# Nanobody variants against a Rhodococcus DUF4440 protein

The target is a DUF4440 domain-containing protein from Rhodococcus.

Target sequence: MTTPHELRPILDELMEFEPLFHRTRVAMSRDEFDAVVDPEFREIGASGARYTRDYVQSVVERRRLRGEVNDAAELGWRVDRPALSRIAPDTYLVTYRLAQAHRVTERSSIWRFTENRWSVLFHQGTVVESGLEA

Starting nanobody, numbered sequentially along the chain: ELQLVESGGGLVQAGGSLTVSCAASGDISSFSRTGWSRQAPGKERELVAEIWAGGDIKYADTVKGRFTISRDNAKNTLYLQMNSLKPEDTAMYYCAATRHVAFGTDEHWGQGTQVTVSG

A model of the two together, with the target as the first chain:
């Protein structure tokens, strides 16, 4: 799936937030999290586990308090093949491939633009098994 | 530094038409939103029309059916065609281009062009 050329500026904006929660030098504060994460946000982990907004916030806060390296580039992660689809008037699906040290995953996020800001509604990862890459 | 320069404002009779233009010094197609706002004396600035990346267009209710926004990416120029003008359309008209960064916005405004509707 390719991104329509006219939508490329929106993809560029959203890729300033992806990989999700890993585009700041230190992990997000609660205020930063609340500014970008929709109240109804939920996540499905690459293993299939389901995570609530509160749980995800607690993970991000724990990472921040521990001073862990957070930035994706600093962690050596690679993002490949970012793509965008418009799925409703103000709502977009972002997909990309994420290569981490010990796994490759396909990622999807649903973003909505309202009240002059982006809010993420949903994130899901899926582990890529060897030999499935096209 | 993106610079936006509006032109084409002036005095027009009620019921008349006018087109205002906004010339950009750089690539406006790299911005996710471009549009026009206006400010009448003693009032807050209000959105008039805006084009999103992908071509979606929004108009203020007060101008729907009378105003048409368009953009020429090759010329880096934004237009607002205003028809059936009313005295209440009298305002300073501002061009804007916006893109969002991770925790903020990169927003550019022109100096404005005055539109005055008499009669």
């Amino acid at each position: 799936m390719t991104t329509p050329h006219e939508l490329r500026p929106i993809l560029d904006e959203l890729m300033e937030f992806e990989p999700l929660f890993h585009r700041t030098r230190v992990a997000m504060s609660r205020d930063e999290f609340d500014a970008v994460v929709d109240p109804e946000f939920r996540e499905i982990g690459a293993s299939g586990a389901r995570y609530t907004r509160d749980y995800v916030q607690s993970v991000v806060e724990r990472r921040r308090l521990r001073g862990e390296v957070n930035d994706a580039a600093e962690l050596g992660w690679r993002v490949d093949r970012p793509a965008l689809s418009r799925i409703a008037p103000d709502t977009y699906l972002v997909t990309y491939r994420l290569a981490q040290a010990h796994r490759v995953t396909e990622r999807s996020s649903i973003w909505r633009f309202t009240e002059n800001r982006w809010s993420v509604l949903f994130h899901q990862g899926t582990v890529v098994e060897s030999g499935l890459e096209a | 530094e993106l610079q936006l320069v509006e032109s084409g404002g002036g005095l027009v009779q009620a019921g008349g038409s006018l087109t205002v233009s906004c010339a950009a010094s750089g690539d406006i197609s790299s911005f996710s939103r471009t549009g026009w706002s206006r400010q009448a004396p003693g009032k807050e600035r209000e959105l008039v029309a805006e084009i999103w990346a992908g071509g979606d267009i929004k108009y203020a209710d007060t101008v729907k059916g009378r105003f048409t926004i368009s953009r020429d990416n090759a010329k880096n120029t934004l237009y607002l065609q205003m028809n059936s003008l009313k005295p209440e359309d009298t305002a300073m008209y501002y061009c804007a281009a916006t893109r969002h960064v991770a925790f903020g916005t990169d927003e550019h405004w022109g100096q404005g062009t005055q539109v005055t509707v008499s009669g």

All structures and outcomes here are computational predictions, and none has been confirmed by experiment.

## Asp56Trp

For this binder, Asp56Trp is predicted to hinder binding. In the starting design, Asp56 in CDR2 forms a salt bridge with Arg86 on a target strand. With tryptophan there, the nanobody cannot be placed reliably, plausibly because a bulky neutral ring gives the arginine no countercharge. The starting design remains the running best.

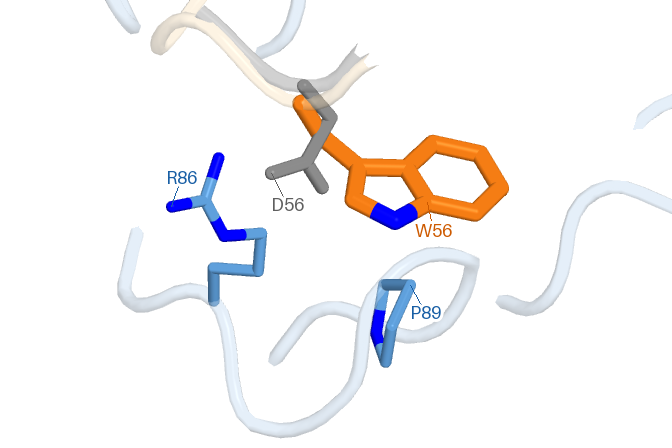
Asp56Trp, with the old side chain in gray, the new one in orange, and target Arg86 and Pro89 in blue. Here and below, any dashes link polar atoms that lie close in one sampled model; the description keeps to bonds found in a majority of the models.

## Phe103Tyr

Phe103Tyr gives a binder predicted to be on par with the running best. Phe103 in CDR3 rests against target Thr24, Met28 and Glu32, whereas tyrosine lies against Arg23 and Thr24. Binder Ala102 gains a backbone hydrogen bond to target Glu16, and binder His100 loses contact with target Asn116. These changes may roughly cancel, and phenylalanine stays.

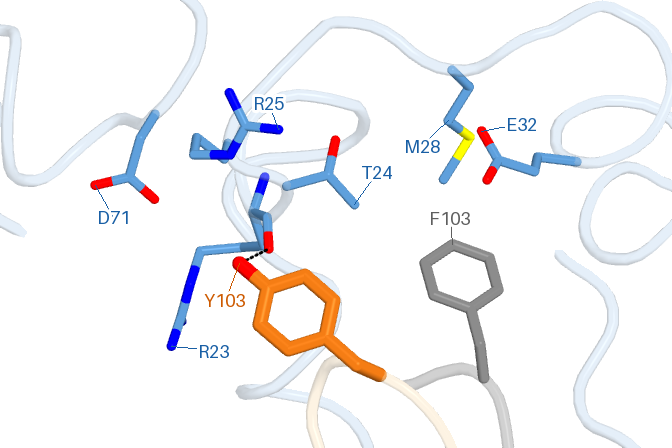
Phe103Tyr among target residues including Arg23, Thr24, Met28 and Glu32.

## Arg33Lys/Asp56Arg

Arg33Lys/Asp56Arg leaves the modelled hold on the target looser than that of the running best. Arg33 in CDR1 originally hydrogen-bonds to target Asn116, while binder Asp56 pairs with target Arg86. The variant has no dependable bound structure and is dropped. Two facing arginines could repel, although this pair cannot apportion the blame.

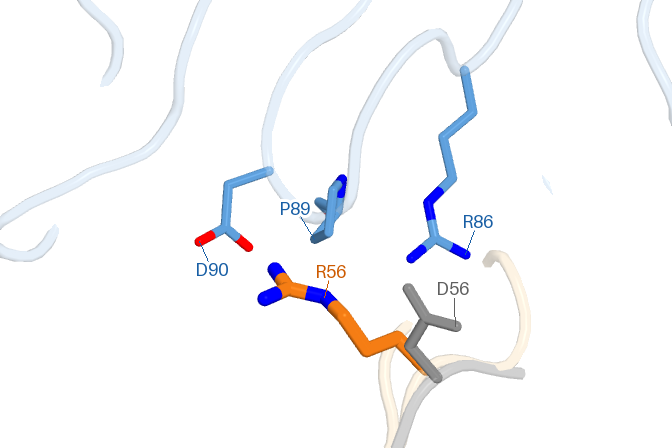
Asp56Arg overlaid on the earlier design's pose, with target Arg86, Pro89 and Asp90.

## Asp56Ile

The Asp56Ile mutant looks like a step backward in the prediction. Isoleucine cannot make the salt bridge to target Arg86, and the binder's placement becomes uncertain. As both an aromatic and a smaller aliphatic side chain do poorly, the missing negative charge is a likelier cause than size alone. Asp56 stays.

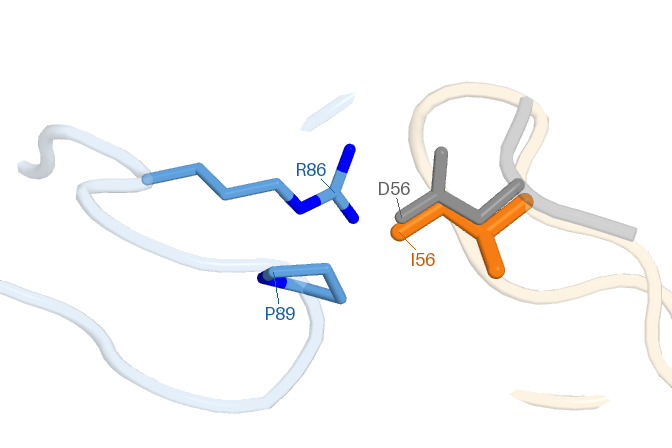
Asp56Ile beside target Arg86 and Pro89.

## Ala102Leu

For this binder, Ala102Leu is predicted to help binding greatly. Ala102 in CDR3 only grazes target Glu16 and Phe17, but leucine reaches far enough to pack against Phe17 and Met28. Covering these nonpolar side chains probably accounts for much of the gain.

Elsewhere, binder Trp52 and His100 gain hydrogen bonds to target Tyr92 and Glu13, respectively, and binder Phe103 picks up target Val36. Packing is lost between binder Arg99 and target Glu13, and between binder His100 and target Asn116. This variant becomes the running best.

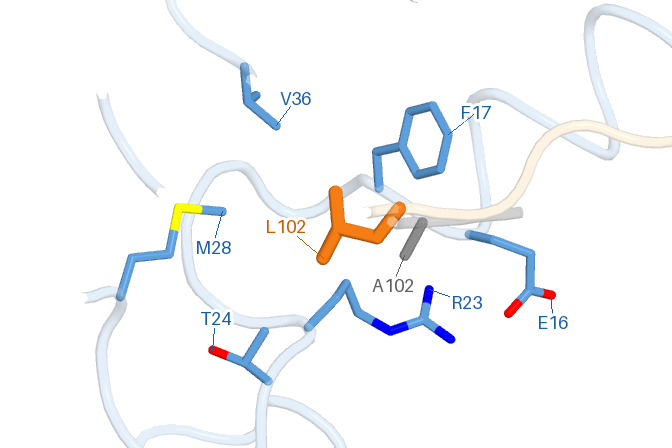
Ala102Leu with target residues including Glu16, Phe17, Met28 and Val36.

## Asp56Thr/Leu102Lys

With Asp56Thr/Leu102Lys, the nanobody is expected to be a far poorer binder than the running best. Threonine removes the charge that pairs with target Arg86, while lysine brings a charge to where leucine covers target Phe17 and Met28. Either could explain why no convincing complex emerges. Neither replacement is kept.

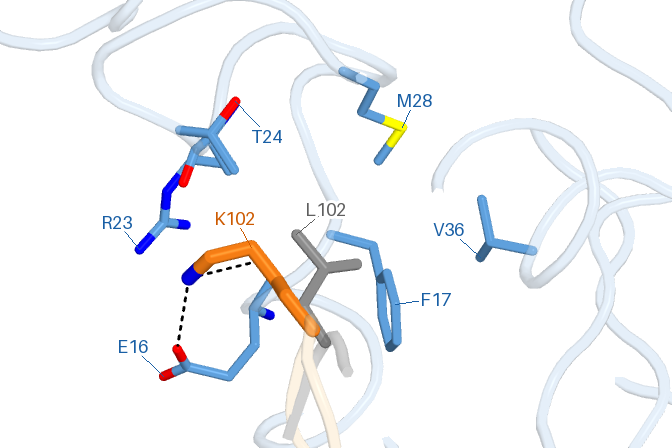
Leu102Lys with target residues including Phe17, Met28 and Val36.

## Val101Phe/Phe103Lys

Val101Phe/Phe103Lys leaves the predicted grip much looser than that of the running best. Val101 in CDR3 hardly meets target Phe17, and its replacement leans on target Glu16. Lys103 finds no lasting partner, giving up the ring's contacts with target Thr24, Met28, Glu32 and Val36.

The binder also shifts, and its Trp52 loses packing with target Ile10 and Trp118 and the hydrogen bond to Tyr92. Removal of the ring at 103 is a plausible cause, but Phe101 may contribute. The pair is discarded.

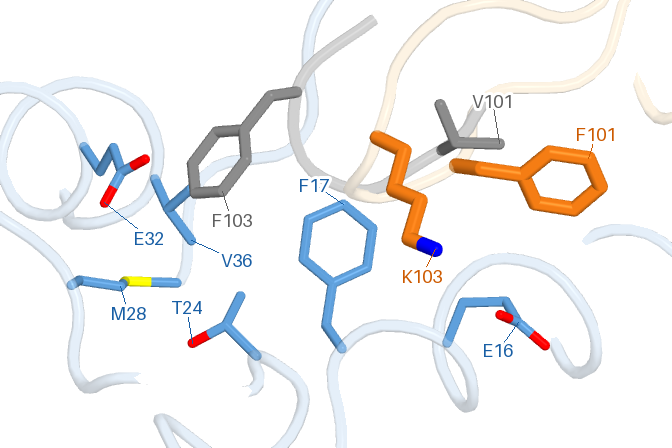
Val101Phe/Phe103Lys with target Glu16, Phe17, Thr24, Met28, Glu32 and Val36.

## His100Tyr/Phe103Leu

As modelled, the His100Tyr/Phe103Leu mutant looks like a large step backward. His100 in CDR3 hydrogen-bonds to target Glu13 through both backbone and side chain, and sits against Glu13 and Phe113. The variant yields no trustworthy arrangement and is set aside. Tyrosine may be too long for the histidine's site, and leucine may cover less surface than Phe103, but the effects cannot be separated.

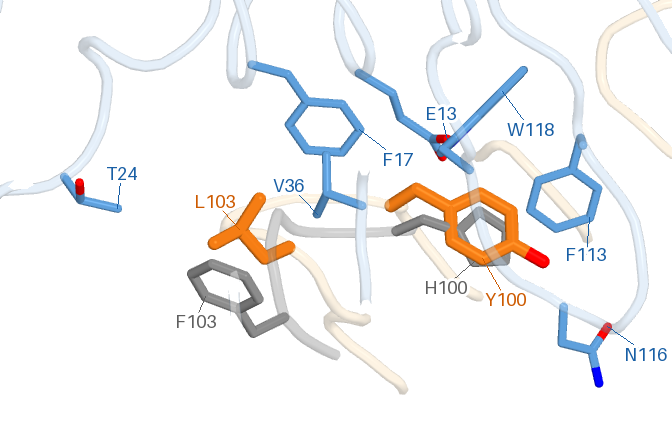
His100Tyr/Phe103Leu overlaid on the earlier design's pose, with target residues including Glu13, Thr24, Val36 and Phe113.

## Arg33Lys

For this binder, Arg33Lys alone is predicted to hinder binding severely. Lysine keeps the positive charge but lacks the guanidinium group with which arginine can hydrogen-bond to target Asn116. The complex is too uncertain to show new contacts, so the cause is unclear, though charge alone seems insufficient here. The running best is unchanged.

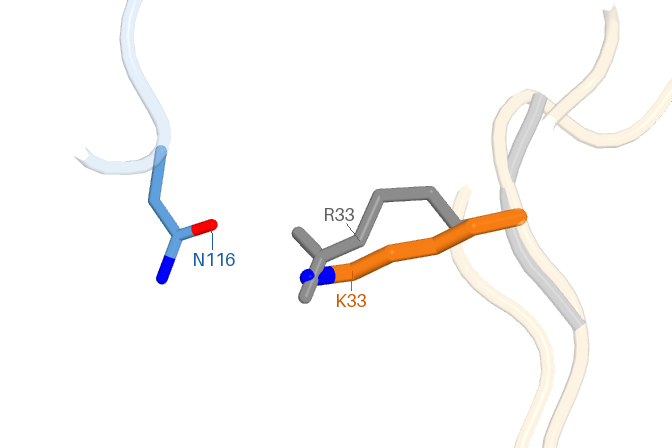
Arg33Lys overlaid on the earlier design's pose, near target Asn116.

## Arg33Leu

Arg33Leu gives a predicted better binder than the running best. The hydrogen bond to target Asn116 disappears, and leucine makes no persistent target contact. That bond therefore appears dispensable, and its loss alone cannot account for the lysine result. The contacts do not explain the gain. Leu33 joins Leu102 in the running best.

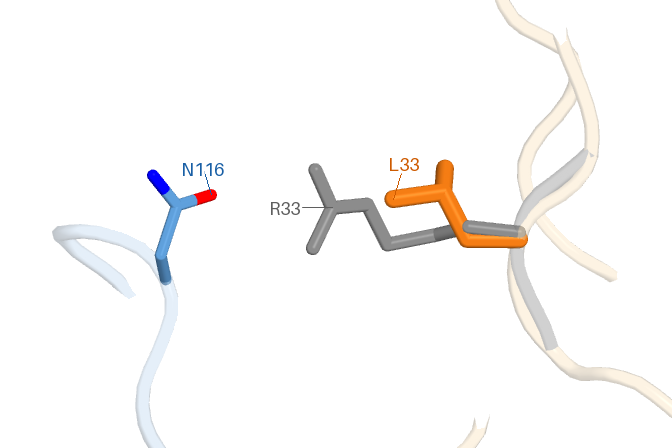
Arg33Leu near target Asn116.

## Ser30Asp/Phe31Asn

Ser30Asp/Phe31Asn leaves the computed hold far looser than that of the running best. Both original CDR1 residues merely brush target Pro9, yet the variant has no well-defined binding position. Such light contacts do not explain the loss. Aspartate might be repelled by target Asp12 and Glu13, or binder Phe31 might support the loop's shape. Both original residues stay.

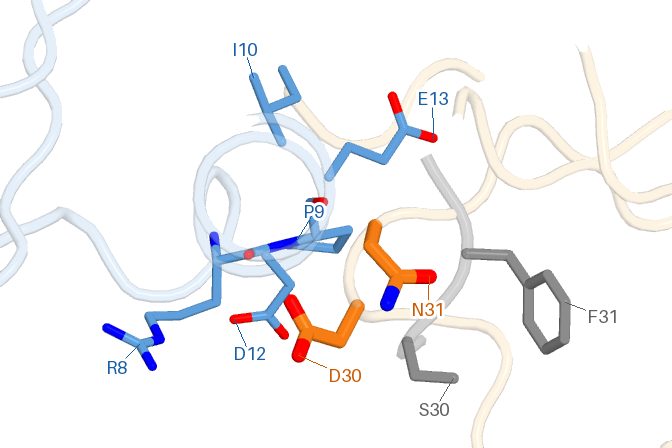
Ser30Asp/Phe31Asn overlaid on the earlier design's pose, with target residues including Pro9, Asp12 and Glu13.

## Ser29Arg/Phe103Ile

The Ser29Arg/Phe103Ile mutant looks like a major setback in the prediction. Ser29 in CDR1 scarcely reaches target Pro9, whereas binder Phe103 lies against target Thr24, Met28 and Glu32. The variant cannot be positioned with confidence and is dropped. Branched isoleucine may be a poor substitute for a flat ring, although the added arginine could also be responsible.

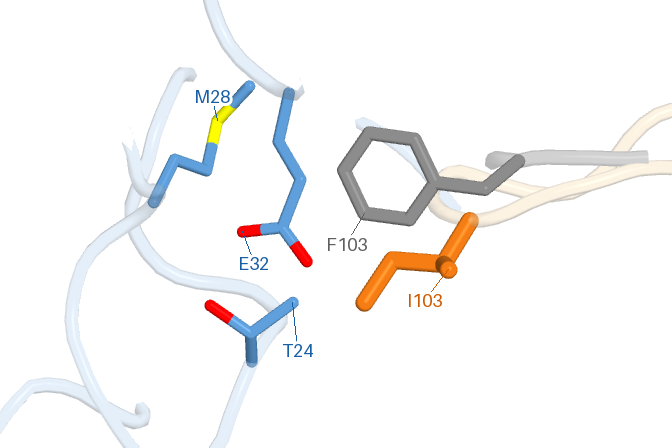
Phe103Ile with target Thr24, Met28 and Glu32.

## Thr98Ile/Val101Lys

For this binder, Thr98Ile/Val101Lys is predicted to help binding. Both CDR3 positions remain marginal, with 98 skimming target Glu13 and 101 skimming target Phe17 before and after. Binder Phe103 loses its contact with target Thr24, so the contacts offer no clear explanation. Lysine may suit the acidic surroundings of target Glu13 and Glu16, or isoleucine may steady the loop. Neither can be credited alone, and both enter the running best.

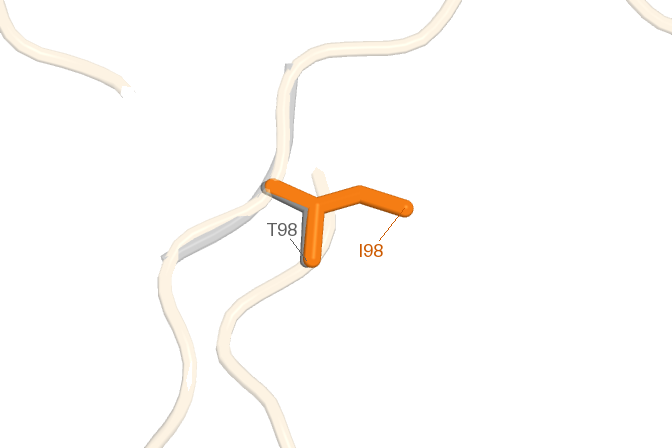
Thr98Ile, with no target residue near enough to be drawn.

## Phe103Asn

With Phe103Asn, the nanobody is expected to be a much poorer binder than the running best. Phenylalanine contacts target Met28, Glu32 and Val36, while asparagine only just reaches Glu32. Binder Leu102 also trades target Val36 for Thr24. A small polar amide probably leaves this largely nonpolar patch uncovered, and the replacement is not kept.

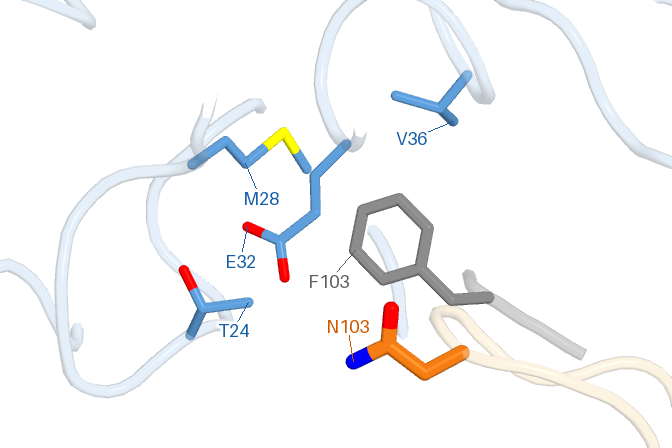
Phe103Asn with target Thr24, Met28, Glu32 and Val36.

## Phe103Tyr alongside Leu102

Phe103Tyr now leaves the predicted hold looser than that of the running best. Tyrosine rests on target Thr24 and Glu32, giving up phenylalanine's contacts with Met28 and Val36. Its hydroxyl may steer the ring away from those nonpolar side chains. The same replacement is about neutral in the starting design, where there is no Val36 packing to lose, so its cost appears to depend on the rest of the binder. Phe103 stays.

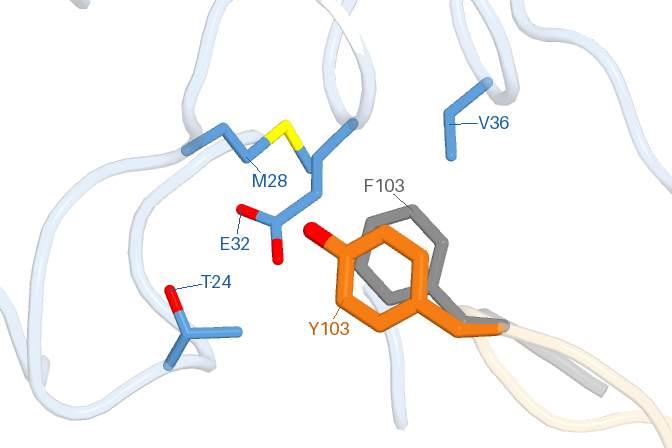
Phe103Tyr with target Thr24, Met28, Glu32 and Val36.

## Arg33Leu/Thr98Ile/Val101Lys/Ala102Leu

The best design overall carries these four replacements. It is predicted to bind far better than the starting nanobody, and its interface is modelled with confidence.

Final sequence: ELQLVESGGGLVQAGGSLTVSCAASGDISSFSLTGWSRQAPGKERELVAEIWAGGDIKYADTVKGRFTISRDNAKNTLYLQMNSLKPEDTAMYYCAAIRHKLFGTDEHWGQGTQVTVSG

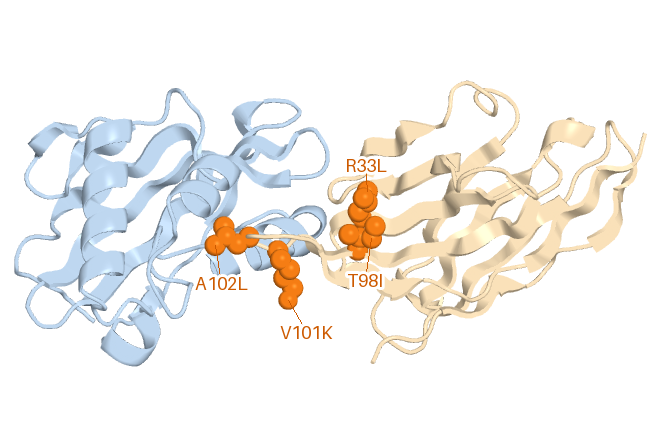
The whole final complex, with the target in pale blue, the binder in pale orange and the side chains that differ from the start as orange spheres.

## What the target wants from a binder

The predictions favor a hydrophobic pair in CDR3: Leu102 against target Phe17, Met28 and Val36, and Phe103 against target Met28, Glu32 and Val36. In CDR2 they favor a negative charge at 56, opposite target Arg86.

Binder His100 hydrogen-bonds to target Glu13 and rests on Phe113, though it is never varied alone. Other modelled contacts come from untested positions. Binder Ser32 also hydrogen-bonds to target Glu13, and binder Trp52 lies against target Ile10, Phe113 and Trp118 while bonding to Tyr92. The binder's small Ala53 fits against target Pro9 and Ile10, and its Gly54 makes a backbone hydrogen bond with target Glu6.

At the binder's margins, the predictions favor leucine at 33 and the Ile98/Lys101 pair, for reasons the contacts leave open. They argue against lysine at 33, giving up the aspartate at 56, and asparagine at 103, as well as tyrosine there in the improved design. Lysine at 102 or 103, aliphatic residues at 103, Tyr100 and the replacements at 29 to 31 also warrant caution, although that evidence comes only from paired replacements.